Interviewer: An asparagine in one of the target's loops lies against the binder's CDR2, touched by both an asparagine and a lysine. The target is a BrnT family toxin from Granulicella mallensis, and the binder is a nanobody.

Target: MSSGTAKKAASNERKHGVSFLEGATAFADNNSLTIPEPLHSNEEDRFILIGISATSKLLTVVHVSRGETYRIIRARKPTPKERRTYEQ

Starting nanobody: EVQLVESGGGQVETGGSLRLSCQASGSTSSIPSMAWFRQRPGKEREFVATINWSGTKTTYGSSVKGRFTISRDNAKSTVYLQMNSLKPEDTAVYYCYAQGIFSRSWGQGTQVTVSS

A model of the two together, with the target as the first chain:
Amino acid sequence: MSSGTAKKAASNERKHGVSFLEGATAFADNNSLTIPEPLHSNEEDRFILIGISATSKLLTVVHVSRGETYRIIRARKPTPKERRTYEQ
Amino acid sequence: EVQLVESGGGQVETGGSLRLSCQASGSTSSIPSMAWFRQRPGKEREFVATINWSGTKTTYGSSVKGRFTISRDNAKSTVYLQMNSLKPEDTAVYYCYAQGIFSRSWGQGTQVTVSS
Repeated sequence: MSSGTAKKAASNERKHGVSFLEGATAFADNNSLTIPEPLHSNEEDRFILIGISATSKLLTVVHVSRGETYRIIRARKPTPKERRTYEQ
Repeated sequence: EVQLVESGGGQVETGGSLRLSCQASGSTSSIPSMAWFRQRPGKEREFVATINWSGTKTTYGSSVKGRFTISRDNAKSTVYLQMNSLKPEDTAVYYCYAQGIFSRSWGQGTQVTVSS
């Protein structure tokens, strides 16, 4: 319960109303798109995935990776621009 | 895991065209999103284009919009980047990227050189 990831997930759910578990389900959306996160520092590559979750919510999921894996760092509802990119 | 191999790079004059290919192998039954990135000399890696599984949704970096087209052929597990109206500024190593459900993959890159 006390891992750093668990604390980030709890904070994200309080702030955005979205669990990291639900955010992870958006990765299975075959209509999803992955783009780099704008206005981010160079020290790690942050990407956003825009996709529909298992509960039919359109989400933006910020994730980073090192090597062959990735880690969710934020899950939230999309901005209007992100929604338009997905719904094009 | 998914392995990605890019091809189609090379040397071309300003105004020319190239078509890059990225063939995926391994566990390719679902790769919801694929993309192209590039790294220009002395610059950080930048986004070029992305495409969803069915090929019906695409978006492009501002510097290439209108000149480059991403497409995919899922029967061949291949993603393409058609690059038209090439400029010296497009000189870069182009990398293919696959976003899987549990992991992600990068290709090793293919060099594109656009001469004046």

How does the rest of the binder sit?

Designer: CDR1 and CDR2 meet the target's N30, N31 and the strand that follows, CDR3 reaches its F27 and the stretch from S65 to Y70, and framework aromatics cover its P36 and F47. Numbering is sequential along each chain, with no antibody scheme. All structures and outcomes here are computed, not measured.

Interviewer: With Q to K at position 99, in CDR3, does the mutant bind less well than the starting design?

Designer: Yes, less well, by prediction. The glutamine rests against the target's F27, and the mutant has no reliable pose. A charge may be unwelcome beside that ring.

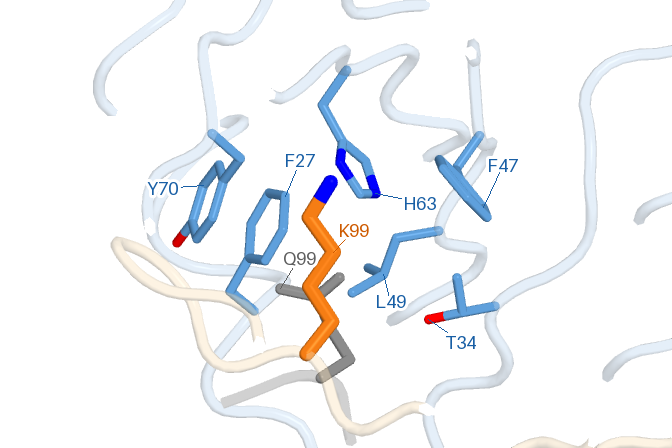
Q to K at position 99, overlaid on the earlier pose near the target's F27 and H63, with the old side chain gray, the new one orange and target residues blue. Each close-up shows one of several predicted models, with close polar atoms joined by dashes; a bond that most other predictions lack is treated as absent in the text.

Interviewer: Would I to N at position 51, G to N at 100 and R to K at 104 compromise the hold?

Designer: Likely so, the prediction says. I51 and G100 only graze the target, whereas R104 hydrogen-bonds to its S65 and pairs backbones with its E68. The mutant's placement is uncertain, and no single mutation can be blamed.

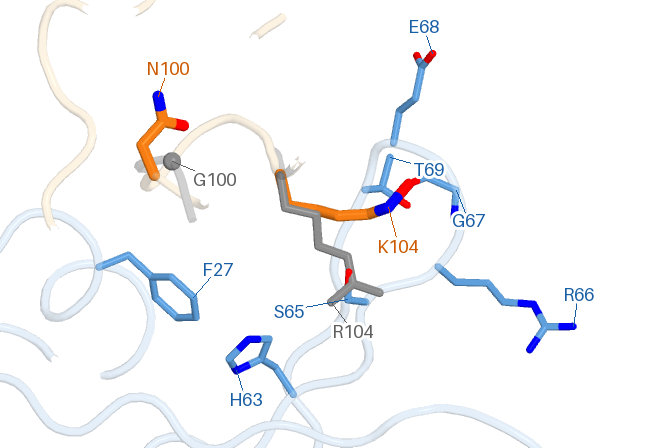
R to K at position 104 and G to N at 100, with the target's F27, S65 and E68.

Interviewer: Does S to M at position 33, in CDR1, give the target a stronger partner?

Designer: No, a weaker one is predicted. The serine lies against the target's L33 and hydrogen-bonds to the backbone of its T34. Methionine is bulkier and has no hydroxyl, which may explain why no convincing pose emerges.

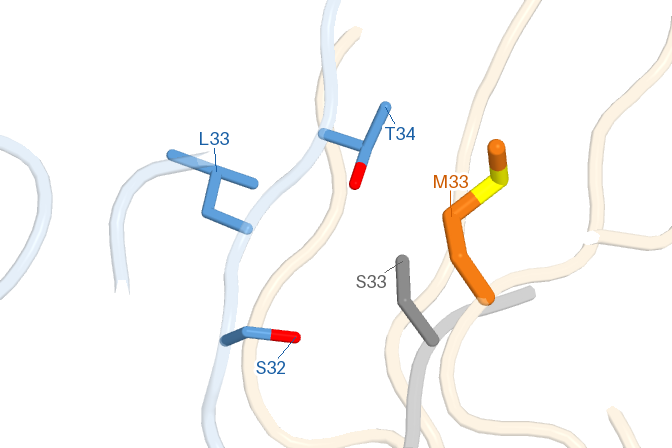
S to M at position 33, beside the target's L33 and T34.

Interviewer: Is the effect of P to G at position 32 with S to T at 33 positive, negative or null?

Designer: Negative for predicted affinity, with no dependable pose. P32 only brushes the target around F27 and N30. Threonine keeps a hydroxyl but adds a branch, and glycine may loosen the loop; either could matter.

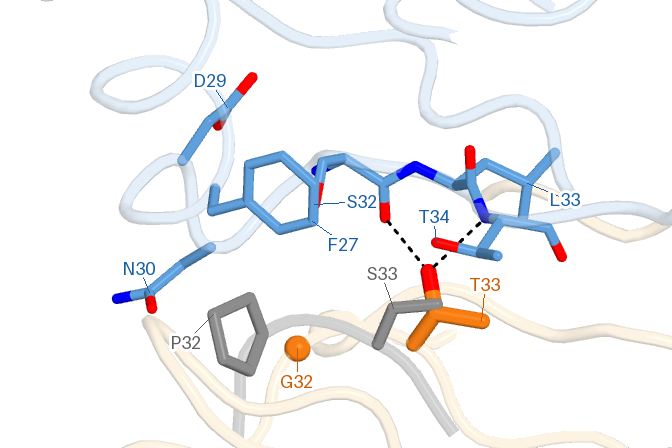
S to T at position 33 and P to G at 32, near the target's F27, L33 and T34.

Interviewer: Can I order S to P at position 105 without worrying about losing binding?

Designer: No, predicted binding drops, and the pose is unresolved. S105 has no lasting contact with the target, so contacts don't explain this. Proline might distort the end of CDR3.

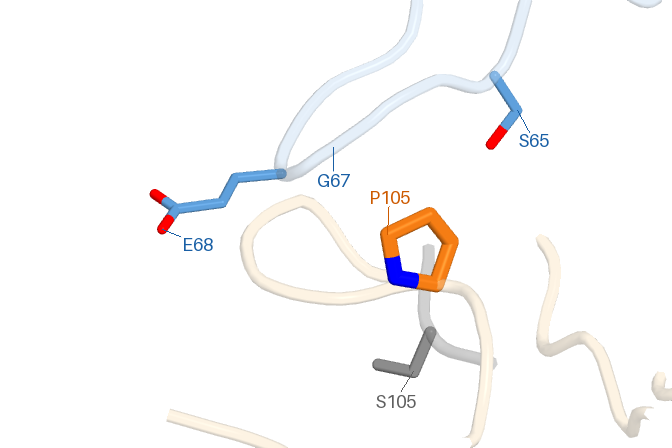
S to P at position 105, with the target's S65, G67 and E68.

Interviewer: In what direction would N to R at position 52 move binding?

Designer: Downward, as modelled. This CDR2 asparagine sits against the target's N31 and hydrogen-bonds to it. The mutant cannot be placed reliably, perhaps because arginine is too long for that spot.

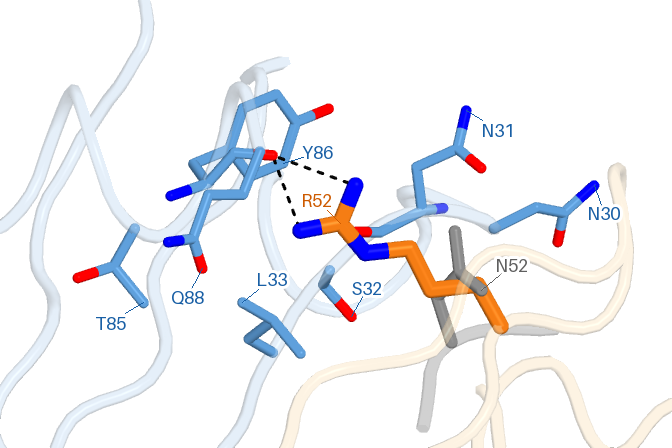
N to R at position 52, near the target's N31 and L33.

Interviewer: With N to Y at position 52, T to V at 58 and F to E at 102, does it bind less well?

Designer: Yes, that is the prediction, and the pose is in doubt. T58 bonds to the target's Q88 through its backbone, which valine could also do, and F102 only skims the target's Y70. A ring crowding the target's N31 is plausible but unproven.

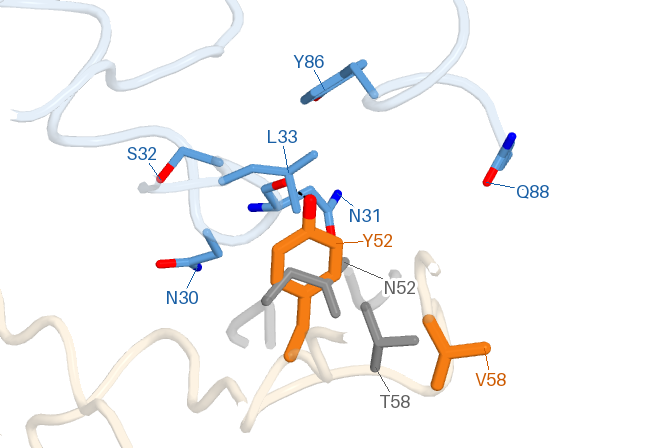
N to Y at position 52 and T to V at 58, with the target's N31 and Q88.

Interviewer: Would P to Y at position 32, N to D at 52 and S to D at 105 compromise the hold?

Designer: Yes, it is expected to weaken. Of the original residues, only N52 has a firm contact, with the target's N31. Aspartate is charged and cannot donate a hydrogen bond, but without a credible pose the cause stays open.

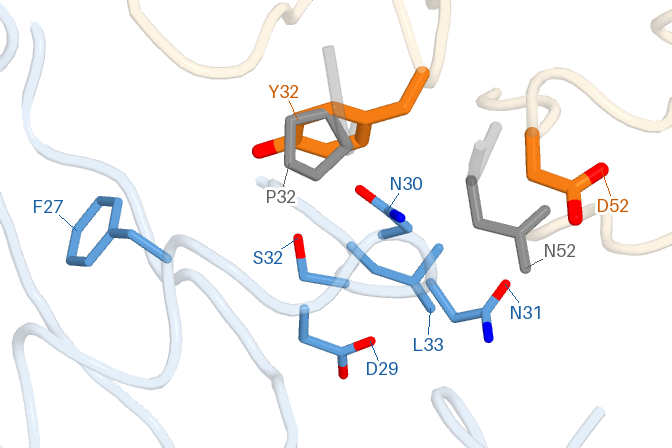
P to Y at position 32 and N to D at 52, by the target's D29, N30 and N31.

Interviewer: Does P to L at position 32 with N to D at 52 make a stronger partner?

Designer: No, a weaker one in the calculation, again without a settled pose. The shared aspartate is suspect, possibly disfavored near the target's D29, but it never appears alone.

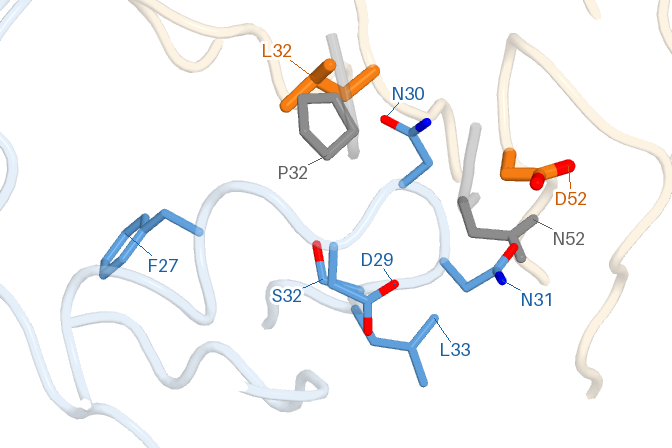
N to D at position 52 and P to L at 32, near the target's D29 and N31.

Interviewer: What is the effect on affinity of R to M at position 104?

Designer: Positive, by prediction, making this the best design so far. Methionine gives up the hydrogen bond to the target's S65 but still lies against it, keeps the backbone pairing with E68 and adds contact with Y70. A flexible, nonpolar chain seems to suit that aromatic neighbor.

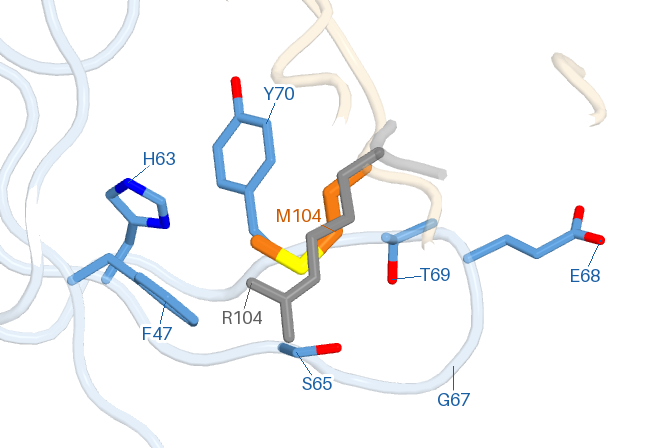
R to M at position 104, among the target's S65, E68 and Y70.

Interviewer: On that background, can I order P to T at position 32, N to S at 52 and W to K at 53 without losing binding?

Designer: Yes, predicted binding improves, and all three carry forward. T32 still only grazes the target, and K53 keeps the tryptophan's contacts with the target's N30. S52 touches the target's N31 without the old hydrogen bond, while the binder's S54 gains bonds to N30 and N31. Its S33 also gains a bond to the target's T34, though K57 and I101 each lose a contact. A smaller residue at 52 may let the loop settle, but the credit is shared.

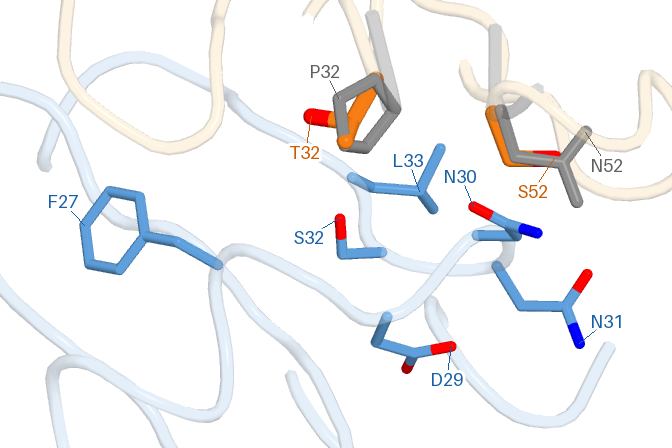
N to S at position 52 and P to T at 32, with the target's F27, N30 and N31.

Interviewer: Which way would S to G at position 103 move binding?

Designer: Predicted binding stays about where it is, so serine remains. Both residues merely skim the target's E68 to Y70, and the binder's I101 slipping off the target's A28 has little apparent cost.

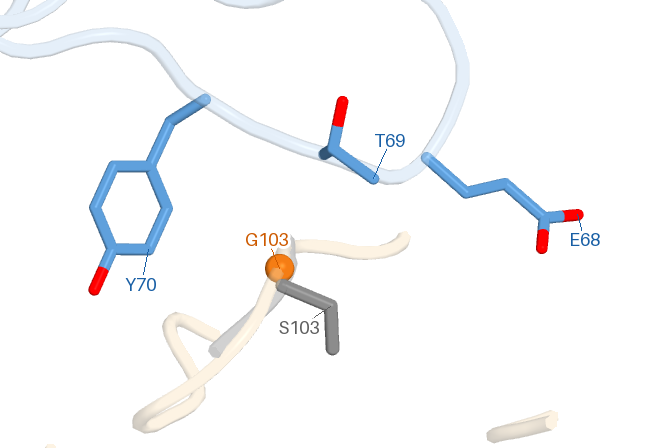
S to G at position 103, beside the target's E68, T69 and Y70.

Interviewer: With S to D at position 52, T to Y at 58 and S to F at 103, does it bind less well than the best design so far?

Designer: Yes, less well in the model. All three keep their contacts, but the binder's S54 loses its hydrogen bonds to the target's N30 and N31. The nearby aspartate may disturb that loop, though it isn't isolated.

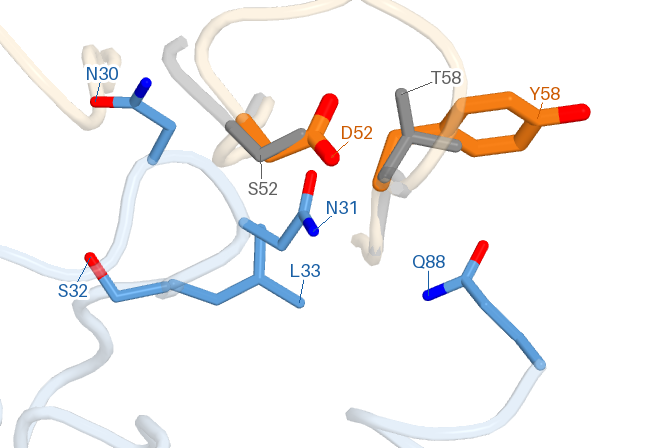
S to D at position 52 and T to Y at 58, with the target's N30, N31 and Q88.

Interviewer: Would S to T at position 54 compromise the hold?

Designer: Unlikely; it is predicted to tighten, and this becomes the best design so far. Threonine keeps the backbone bond to the target's N30 and the hydrogen bond to N31, and now also presses against N30. The extra methyl probably improves the fit.

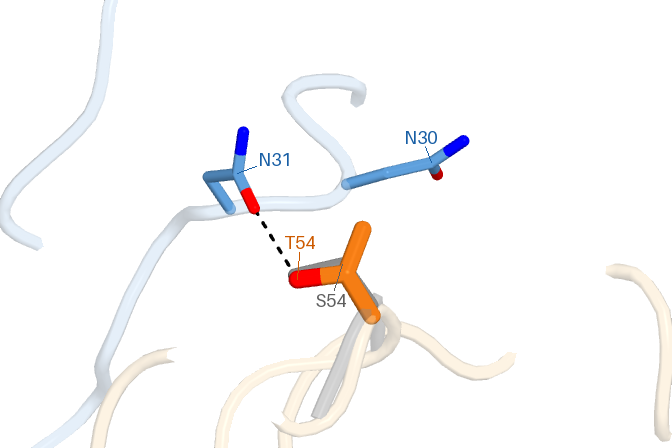
S to T at position 54, against the target's N30 and N31.

Interviewer: Does S to G at position 33 with M to F at 104 give a stronger partner?

Designer: No, a far weaker one is predicted. Glycine loses the serine's contacts with the target's L33 and T34. Phenylalanine leaves the target's F47 and Y70 for the stretch from S65 to T69, and the backbone pairing with E68 disappears. The binder's Y97, Q99 and I101 lose contacts too. Two anchors seem to go at once, so their shares are unclear.

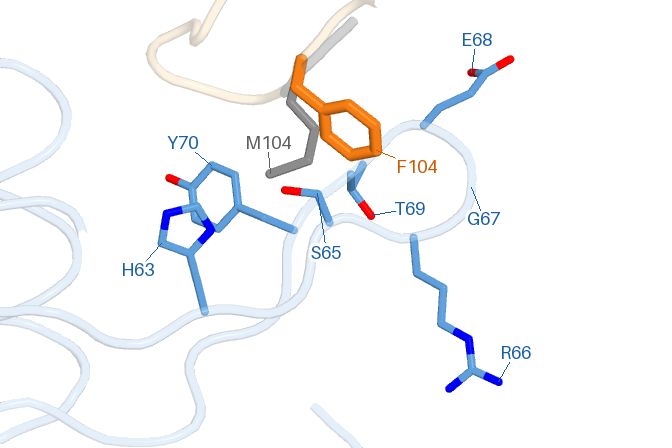
M to F at position 104, with the target's S65, E68 and Y70.

Interviewer: What is the effect of T to R at position 59 with Y to F at 97?

Designer: Positive for computed affinity, and both join the best design so far. Where threonine only touched the target's T85, arginine hydrogen-bonds to it and lies along I35, despite the like charge of the target's K81 nearby. F97 keeps the tyrosine's contacts with the target's T34 and F47. The binder's Q99 gains a bond to T34 as S33 loses one, and M104 reaches the target's H63. Either mutation could be responsible.

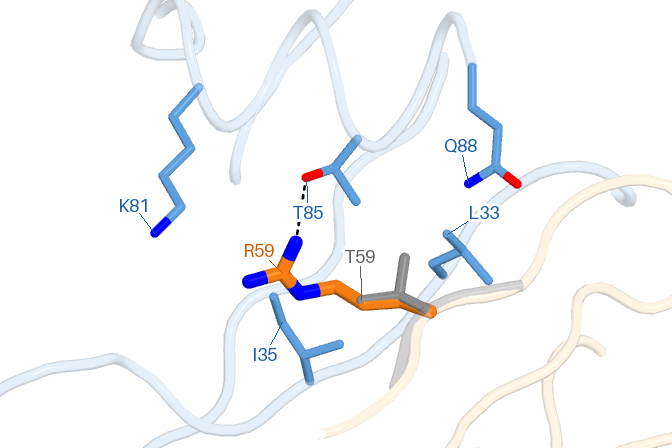
T to R at position 59, near the target's I35, K81 and T85.

Interviewer: Can I order T to S at position 56 with I to M at 101 without losing binding?

Designer: Yes, predicted binding holds about steady, though neither is kept. S56 preserves the hydrogen bond to the target's N31, while M101 still touches its A28 and bonds through the backbone to its Y70.

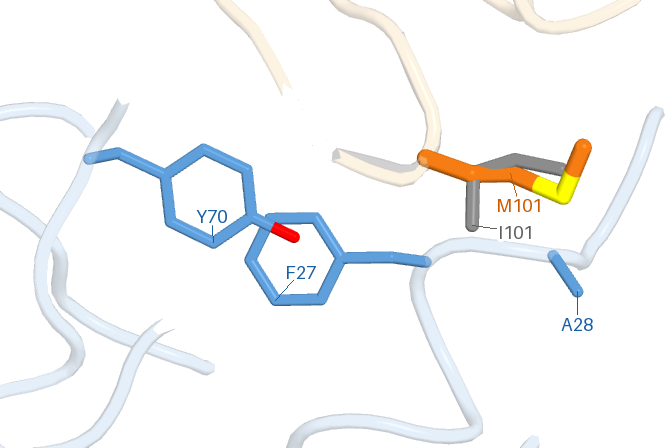
I to M at position 101, with the target's F27, A28 and Y70.

Interviewer: Where would S to T at position 52, T to S at 56 and F to L at 102 move binding?

Designer: Sharply downward, by prediction. T52 adds contact with the target's L33, S56 keeps its bond, and L102 gains a backbone bond to the target's T69. But the binder's T54 loses its backbone pairing with N30, and K57 comes off the target's N31 and L33. Since S56 was tolerated before, I suspect the branch at 52 of crowding its neighbors, without ruling out L102.

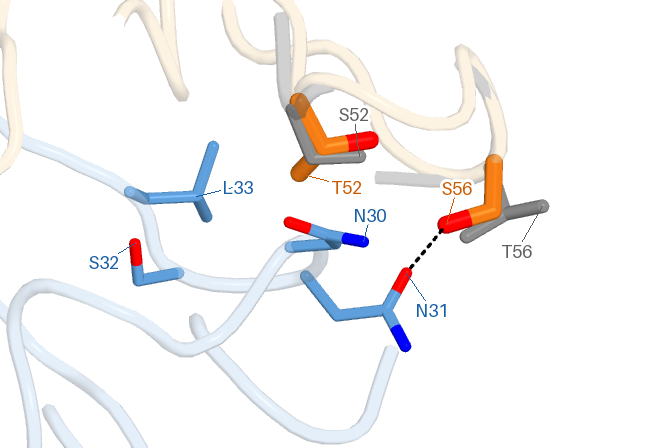
S to T at position 52 and T to S at 56, by the target's N30, N31 and L33.

Interviewer: With K to N at position 57, does it bind less well?

Designer: Yes, the prediction is weaker. Lysine lies across the target's N31, L33, Y86 and Q88. Asparagine keeps the L33 contact and the bond to Y86's backbone, and adds one to N31's, but covers less. The long chain apparently matters more than an extra hydrogen bond.

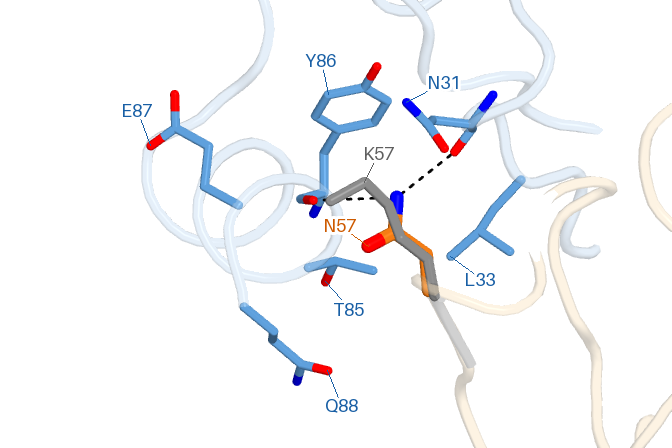
K to N at position 57, among the target's N31, L33, Y86 and Q88.

Interviewer: Which design comes out best overall?

Designer: The one carrying T32, S52, K53, T54, R59, F97 and M104. It is predicted to bind far better than the start, with a confidently modelled interface.

Final nanobody: EVQLVESGGGQVETGGSLRLSCQASGSTSSITSMAWFRQRPGKEREFVATISKTGTKTRYGSSVKGRFTISRDNAKSTVYLQMNSLKPEDTAVYYCFAQGIFSMSWGQGTQVTVSS

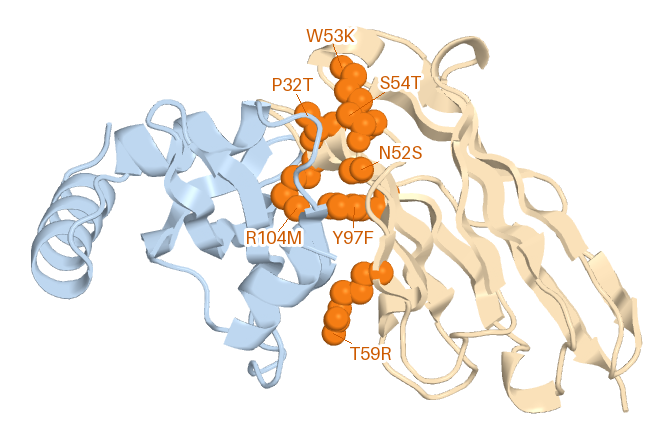
The final complex, with the target pale blue, the binder pale orange and the side chains that differ from the start as orange spheres.

Interviewer: What does this target want from a binder?

Designer: At its N30 and N31, the predictions favor a close-fitting CDR2: a small serine at 52, backbone pairing from 53 and 54, threonine at 54 and a hydroxyl at 56. They favor long side chains at 57 and 59, reaching from the target's L33 and I35 to its T85 and Y86, and serine at 33 against the backbone of its T34.

In CDR3 they favor neutral glutamine at 99 by the target's F27, and flexible, nonpolar methionine at 104 against its F47 and Y70, with the backbone paired to its E68. Binder aromatics at 37, 47, 97 and 106 cover the target's strands.

The clearest things to avoid are methionine at 33, arginine at 52, asparagine at 57, lysine at 99 and proline at 105. Aspartate, threonine or tyrosine at 52, glycine or threonine at 33 and phenylalanine at 104 also look unfavorable, though that evidence comes only from combined mutations.